The surface that this 88-residue minibinder covers on its target, a DUF3783 domain-containing protein from Desulfobacterales, is made of a strand, several loops and parts of helices. It mixes hydrophobic side chains with exposed backbone, threonine hydroxyls and a few charges.

Target sequence: MTEAGTFNKVEKSDRQMYGERKIIVCGYPATEHLLIQAVIGRTGISDLPVAFADESCLEKTLKEIIALPDMFGLAANSRMRRAVILSGITNEELHHIMDSYRAIGLPGQLWATLTPTSEGWTLKALLDELSAEREAFRKRQTN

Starting binder: MSKELRKELLDLVQLFIDEAKAGNGIPPSVFLDLLETYAYRIKKKHKEDEDAEEVYEELLRKIEAIRKGEQKIIDGLEEFKEYLENFQ

Backbone model:
């Protein structure tokens, strides 16, 4: 049994983060797409559309990608950096998704949630920034 | 800056400092995204306060410095807390 998440002190209820509900899954090979759908399904989260972003999405803004239909890009292969970008979910849903992902043991991926700043960035710019950020944080840690 | 805006932002920043110290298990990228999102809500709530945009933009600059590795999360947030406390 899990208490409400880390940030419940401010409002006492799960807070929905910024944006329309969507999960953007970037850079996964087509052979893993059914597994990703199962991972999301096991969370029990309803009404969470999925976009499988591939290289055709690199010049689209996150806002444009969020507007794509549910299951866009299913089975399209991609070799982009692996990332999961979450929009419009609650803090509780965030934890469930992350826990479900960790349980399956897929290779590490970049994580982000949509913000007022990033919604206007291209997917390419966001992935570049997330990669640079991960490297900067890694350099601060001892091996 | 109104008392309410200052209080809400200070409370938010302190919450995030406390969570960073406790080790919350959230990736740093998401932690910072959430801080931006919650601060954005506070700014919108106080849109009639002429200082709201300025202090929000300062938080974004602090977040960017943290993302680039120029400051540790806790150090940057403590500096922003001091900025808020000293804002005239």
């Amino acid at each position: 049994m899990t208490e409400a998440g880390t940030f419940n002190k401010v409002e006492k209820s799960d807070r929905q983060m910024y944006g329309e509900r969507k999960i953007i899954v970037c850079g996964y090979p087509a052979t893993e797409h059914l597994l990703i759908q199962a991972v999301i399904g096991r969370t029990g989260i309803s009404d969470l559309p999925v976009a499988f972003a591939d290289e055709s999405c690199l010049e689209k803004t996150l806002k444009e990608i969020i507007a794509l239909p549910d299951m866009f890009g299913l089975a399209a292969n991609s070799r982009m950096r692996r990332a999961v970008i979450l929009s419009g979910i609650t803090n509780e849903e965030l934890h469930h998704i992350m826990d479900s992902y960790r349980a399956i043991g897929l290779p590490g991926q970049l994580w982000a949630t949509l913000t007022p700043t990033s919604e206007g960035w291209t997917l390419k710019a966001l992935l570049d920034e997330l990669s640079a950020e991960r490297e900067a944080f890694r350099k601060r840690q001892t091996n | 800056m109104s008392k309410e805006l200052r209080k809400e932002l200070l409370d938010l920043v302190q919450l995030f400092i406390d969570e960073a110290k406790a080790g919350n298990g959230i990736p740093p990228s998401v932690f910072l995204d959430l801080l931006e999102t919650y601060a954005y809500r506070i700014k919108k709530k106080h849109k009639e306060d002429e200082d709201a945009e300025e202090v929000y933009e300062e938080l974004l600059r602090k977040i960017e410095a943290i993302r680039k590795g120029e400051q540790k999360i806790i150090d940057g947030l403590e500096e922003f807390k001091e900025y808020l406390e000293n804002f005239q």

Every effect described here comes from a model's assessment of a predicted structure, and neither structures nor outcomes have been confirmed by experiment. Mutations are always in the binder. Each variant is built from the best design so far and compared with it, and its mutations carry forward only if it does better.

## Positions 40 and 72

Binder Tyr40, in helix 2, rests against target Tyr18 and Pro116, while the binder's loop residue Lys72 lies along target Arg140. What does Y40H+K72R do?

Predicted binding is weaker. His40 still meets target Pro116 but loses Tyr18, and Arg72 puts its positive charge near target Arg140. The smaller ring, charge repulsion or both could be responsible.

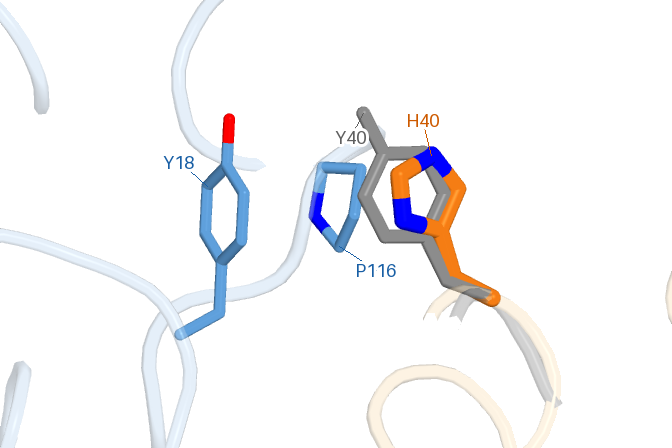
Y40H is shown with target Tyr18 and Pro116, with the old side chain gray, the new one orange and target residues blue. Only one of the repeated predictions is pictured each time, with dashes for its possible hydrogen bonds; the description keeps to bonds found in a majority of the models.

## Positions 34 and 37

In binder helix 2, Leu34 touches target Met17, and Thr37 touches both Met17 and Tyr18. How does L34K+T37E fare?

The predicted effect is strongly negative. The binder can no longer be placed reliably, so its new contacts are unknown. Two charges probably suit this largely hydrophobic patch poorly.

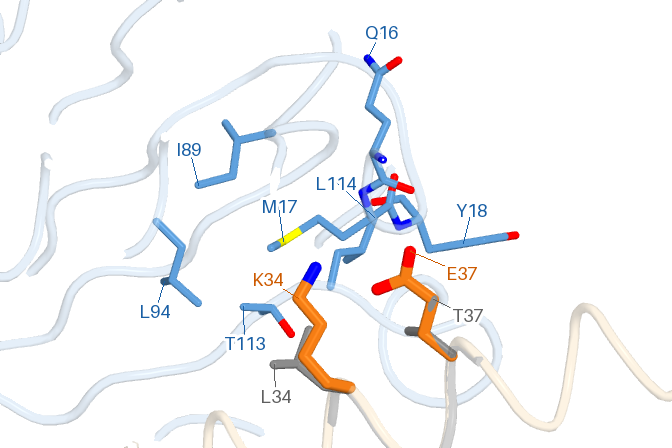
L34K+T37E is overlaid on the earlier pose near target Met17, Tyr18 and Leu94.

## Positions 29 and 34

Ser29, also in binder helix 2, hydrogen-bonds to the backbone of target Trp111, and Leu34 covers target Met17. What follows from S29F+L34S?

Predicted affinity falls sharply, and no dependable complex emerges. Phenylalanine cannot make serine's hydrogen bond, and serine offers little of leucine's hydrophobic surface, so either mutation could be costly.

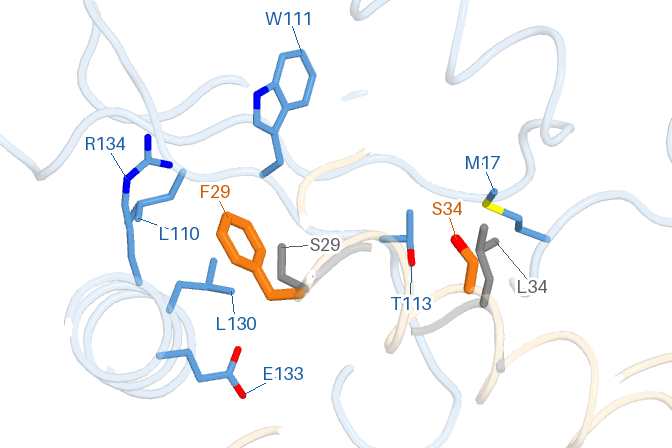
S29F+L34S is shown with target residues including Met17 and Trp111.

## Positions 19 and 71

Glu19 in binder helix 1 hydrogen-bonds to target Thr6 and lies against Thr6 and Phe7. Binder Gln71, in a loop, grazes target Arg140. Where does E19T+Q71E lead?

It is computed to be very unfavorable, leaving the binder's position uncertain. Threonine may be too short to keep the glutamate's contacts, though the new charge at position 71 could also matter.

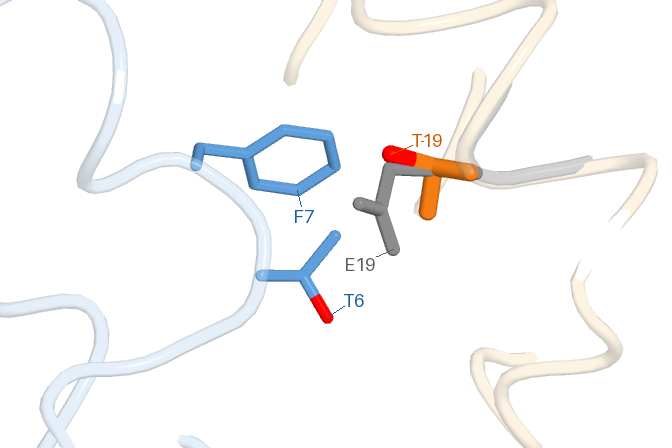
E19T is overlaid on the earlier pose beside target Thr6 and Phe7.

## Positions 36 and 41

From binder helix 2, Glu36 hydrogen-bonds to target Thr115 and Thr117, including the latter's backbone, and touches Pro116. Binder Arg41 bonds to the backbone of target Gln16, near the like-charged Arg15. What happens with E36L+R41V?

Predicted binding is far weaker, with no trustworthy arrangement of the chains. Neither new side chain can form hydrogen bonds, which is the likely cause.

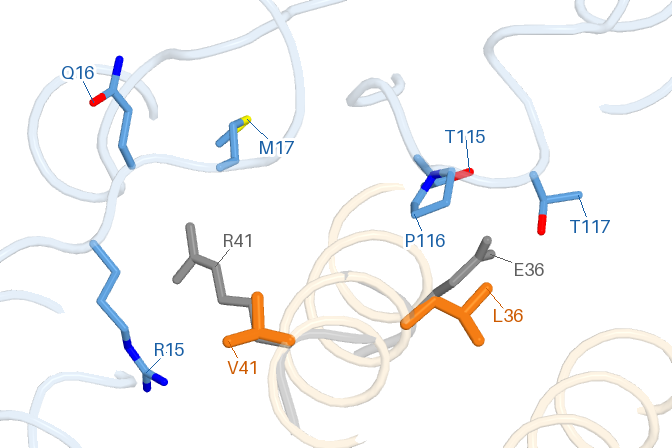
E36L+R41V is overlaid on the earlier pose near target Gln16, Thr115 and Thr117.

## Positions 30 and 70

Val30 in binder helix 2 nestles among target Leu94, Trp111, Ala112 and Thr113. Binder Glu70, in a loop, brushes target Arg140. How does V30I+E70G compare?

Predicted affinity falls, although both positions keep their partners. Elsewhere, binder Thr37, Tyr40 and Ile73 lose contact with target Met17, Tyr18 and Phe137, respectively. Binder Arg41 gains a hydrogen bond to the backbone of target Asp14, and binder Ile66 reaches Phe137. The bulkier isoleucine or a more flexible loop may shift how the binder sits.

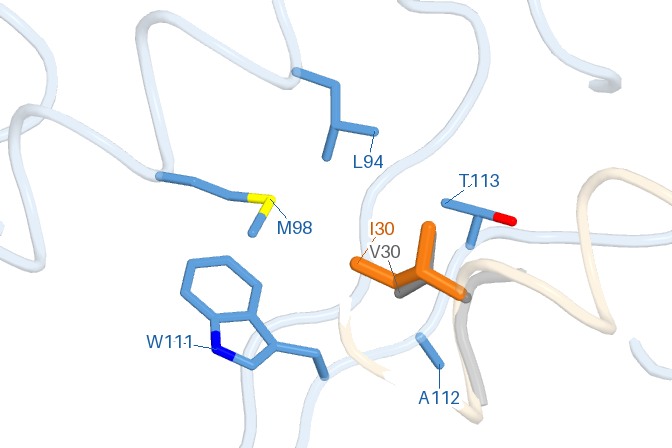
V30I is shown among target Leu94, Met98, Trp111, Ala112 and Thr113.

## Positions 30 and 67

Arg67 in binder helix 3 lies against target Glu133 and forms a salt bridge with it, while binder Val30 meets target Leu94 and Trp111. What comes of V30A+R67Q?

The predicted effect is large and negative, and the docking becomes uncertain. Alanine may leave a hydrophobic gap, and neutral glutamine cannot form a salt bridge. The starting binder remains the best design so far.

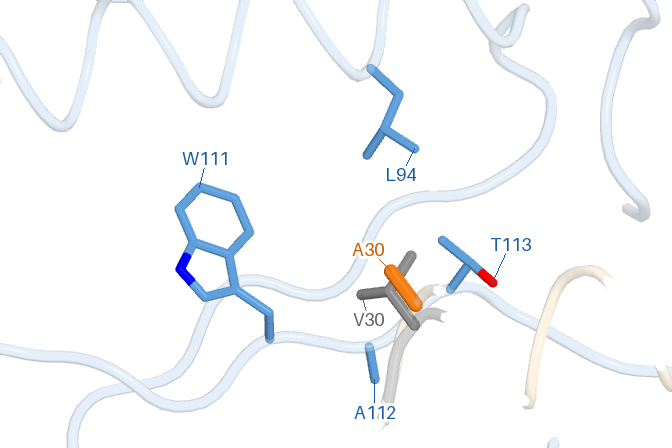
V30A is overlaid on the earlier pose among target Leu94, Trp111, Ala112 and Thr113.

## Positions 34 and 41

Binder Leu34 contacts target Met17, and binder Arg41 bonds to the backbone of target Gln16, close to Arg15. What does L34M+R41K bring?

Predicted binding is stronger, and both mutations carry forward. Met34 reaches target Phe7 as well as Met17. Lys41 keeps the backbone bond without the close approach to target Arg15. Broader hydrophobic contact and less repulsion are both plausible reasons, but their shares cannot be separated.

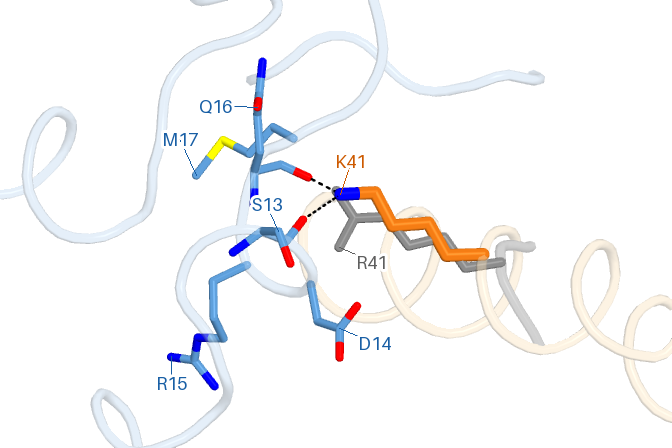
R41K is shown beside the target stretch from Ser13 to Met17.

## Positions 25 and 36

The backbone of Gly25, in a binder loop, hydrogen-bonds to target Arg102, and binder Glu36 bonds to target Thr115 and Thr117. How does G25L+E36A turn out?

Predicted affinity falls steeply, and the binder finds no clear seat. Alanine removes the carboxylate that accepts the threonines' hydrogen bonds, a likely cost, and leucine may strain a loop shaped around glycine.

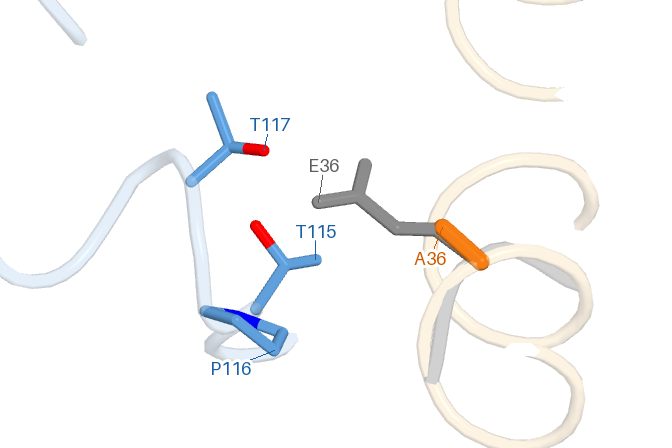
E36A is overlaid on the earlier pose beside target Thr115, Pro116 and Thr117.

## Positions 33 and 36

Asp33 in binder helix 2 hydrogen-bonds to the backbone of target Thr113 and touches Thr113 and Thr115. One turn along, binder Glu36 engages target Thr115 and Thr117. What is the effect of D33L+E36N?

The pair is computed to be highly unfavorable, with no reliable structure to inspect. Leucine cannot replace aspartate's hydrogen bond, and asparagine, shorter and uncharged, probably cannot match glutamate's.

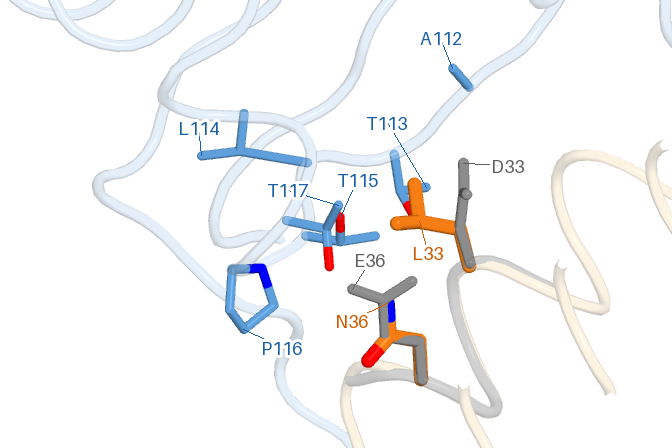
D33L+E36N is overlaid on the earlier pose along target Ala112 to Thr117.

## Positions 41 and 67

Binder Lys41 bonds to the backbone of target Gln16, and binder Arg67 pairs with target Glu133. What results from K41V+R67N?

Predicted binding is much weaker, and the bound geometry is unresolved. Both mutations shorten a positive side chain and remove its charge, probably releasing two separate polar attachments.

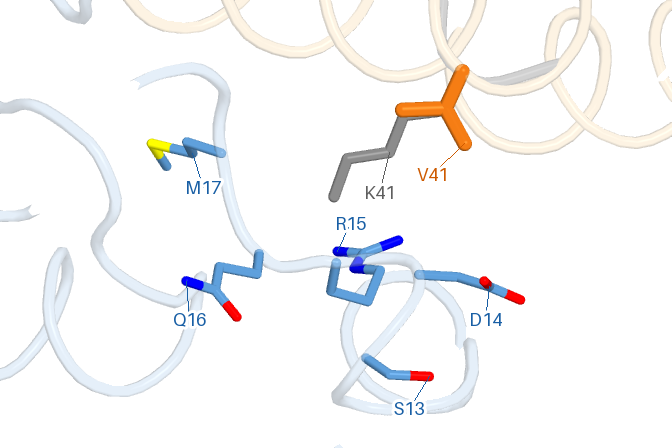
K41V is overlaid on the earlier pose beside target Ser13 to Met17.

## Positions 36 and 67

With binder Glu36 bonded to target Thr115 and Thr117, and binder Arg67 to target Glu133, how does E36T+R67H perform?

The predicted effect is heavily negative, and the binder's placement is in doubt. Polarity alone seems insufficient for this pair: threonine lacks glutamate's reach and charge, and histidine is shorter than arginine and usually neutral.

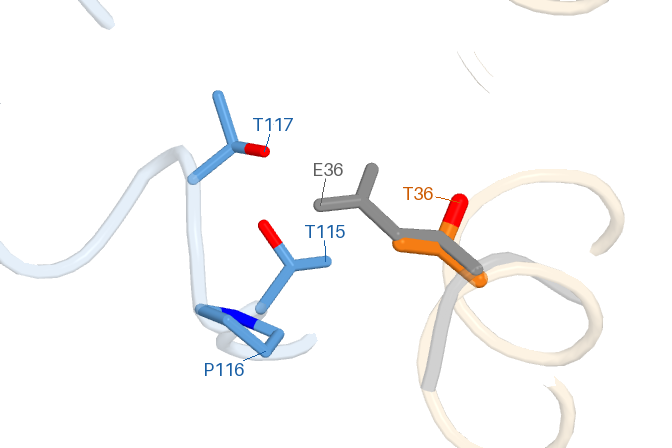
E36T is overlaid on the earlier pose near target Thr115, Pro116 and Thr117.

## Positions 15 and 26

In the best design so far, Leu15 in helix 1 touches target Thr6, and the binder's loop residue Ile26 meets target Phe7 and His95. What does L15D+I26M do?

Predicted affinity rises, and both mutations are kept. Asp15 has no consistent partner, and Met26 only skims target Leu94, His95 and Met98. Binder Met34 gains contact with target Asn91, while binder Gly25 loses its bond to target Arg102. These contacts do not readily explain the gain.

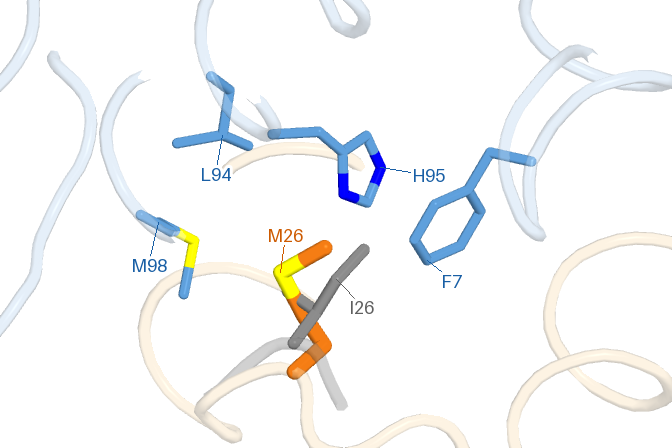
I26M is shown with target Phe7, Leu94, His95 and Met98.

## Positions 32 and 37

In binder helix 2, Leu32 lightly brushes target Glu133 and Phe137, and Thr37 rests on target Met17 and Tyr18. Where does L32F+T37S lead?

The predicted effect is positive, making this the best design so far. Phe32 lies against target Phe137, and Ser37 hydrogen-bonds to the backbone of target Tyr18. Among other shifts, binder Tyr38 gains contact with target Met17 and binder Val30 loses target Ala112. The aromatic pairing, the new hydrogen bond or both may account for the improvement.

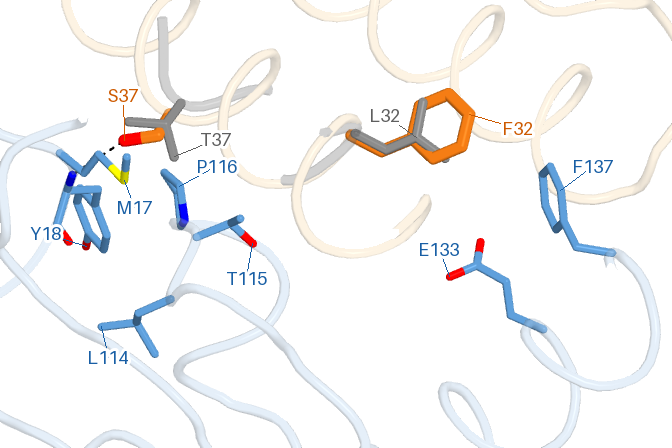
L32F+T37S is shown with target residues including Met17, Tyr18 and Phe137.

## Positions 42 and 66

Ile42 in binder helix 2 makes no lasting contact with the target, and Ile66 in helix 3 just reaches target Phe137 and Arg140. How does I42M+I66D fare?

Predicted binding is far weaker. Met42 still has no steady partner. Asp66 forms a salt bridge with target Arg140, and binder Lys41 gains a bond to the backbone of target Asp14. However, binder Phe32 loses target Phe137, and the backbone of binder Arg67 loses a hydrogen bond to Arg140. The new charge may disturb packing worth more than the salt bridge, though Met42 could also affect the fold.

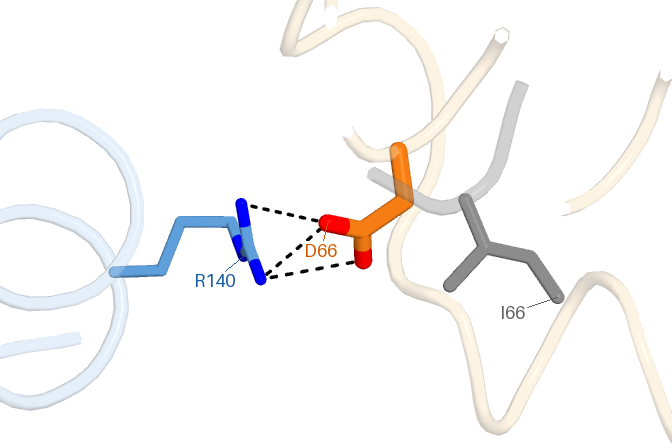
I66D is shown beside target Arg140.

## Positions 56 and 67

In binder helix 3, Tyr56 grazes target Pro116, while Arg67 pairs with target Glu133 and bonds through its own backbone to target Arg140. What happens with Y56R+R67L?

Predicted affinity falls a long way. Arg56 finds no stable partner. Leu67 touches target Glu133, but the salt bridge and the Arg140 bond are gone. Binder Phe32 also loses target Phe137, although binder Val30 regains target Ala112. A looser hold on this target helix is a likely explanation.

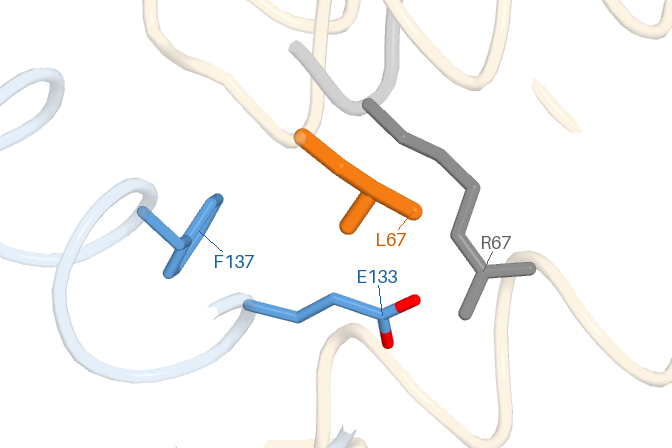
R67L is shown with target Glu133 and Phe137.

## What this target wants

The best design overall carries L15D+I26M+L32F+L34M+T37S+R41K. Its predicted binding is far stronger than the starting binder's, and its interface is modelled with confidence.

Final binder: MSKELRKELLDLVQDFIDEAKAGNGMPPSVFFDMLESYAYKIKKKHKEDEDAEEVYEELLRKIEAIRKGEQKIIDGLEEFKEYLENFQ

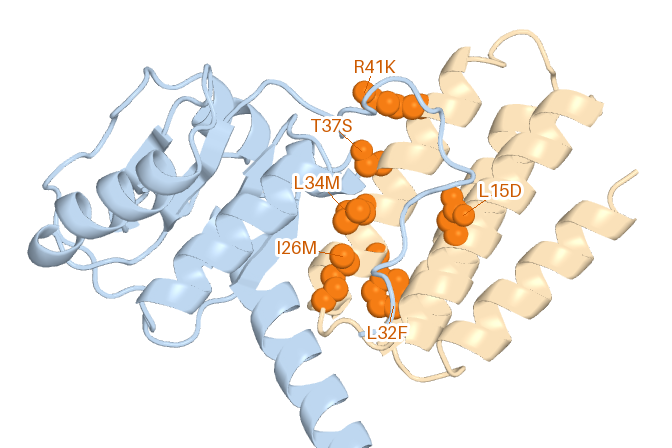
The final complex is shown with the target pale blue, the binder pale orange and the side chains that differ from the start as orange spheres.

The predictions favor an interface carried by binder helix 2, although mutations always came in pairs, so each position's preference is an inference. Its polar side chains should match the target's backbone and hydroxyls: Ser29 and Asp33 for the target strand at Trp111 and Thr113, Glu36 for target Thr115 and Thr117, and Ser37 and Lys41 for the target loop at Tyr18 and Gln16.

Between these, the predictions favor hydrophobic side chains of suitable size: compact Val30 against target Leu94 and Trp111, aromatic Phe32 on target Phe137, flexible Met34 across target Met17, Asn91 and Leu94, and Tyr40 over target Tyr18 and Pro116. Outside this helix, they favor keeping binder Glu19 beside target Phe7 and a long, positive Arg67 opposite target Glu133.

They argue against shortening or neutralizing binder Glu36 and Arg67, replacing the hydrogen-bonding side chains with hydrophobic ones, and adding charge at binder positions 34, 37 or 66, even where a new salt bridge can form.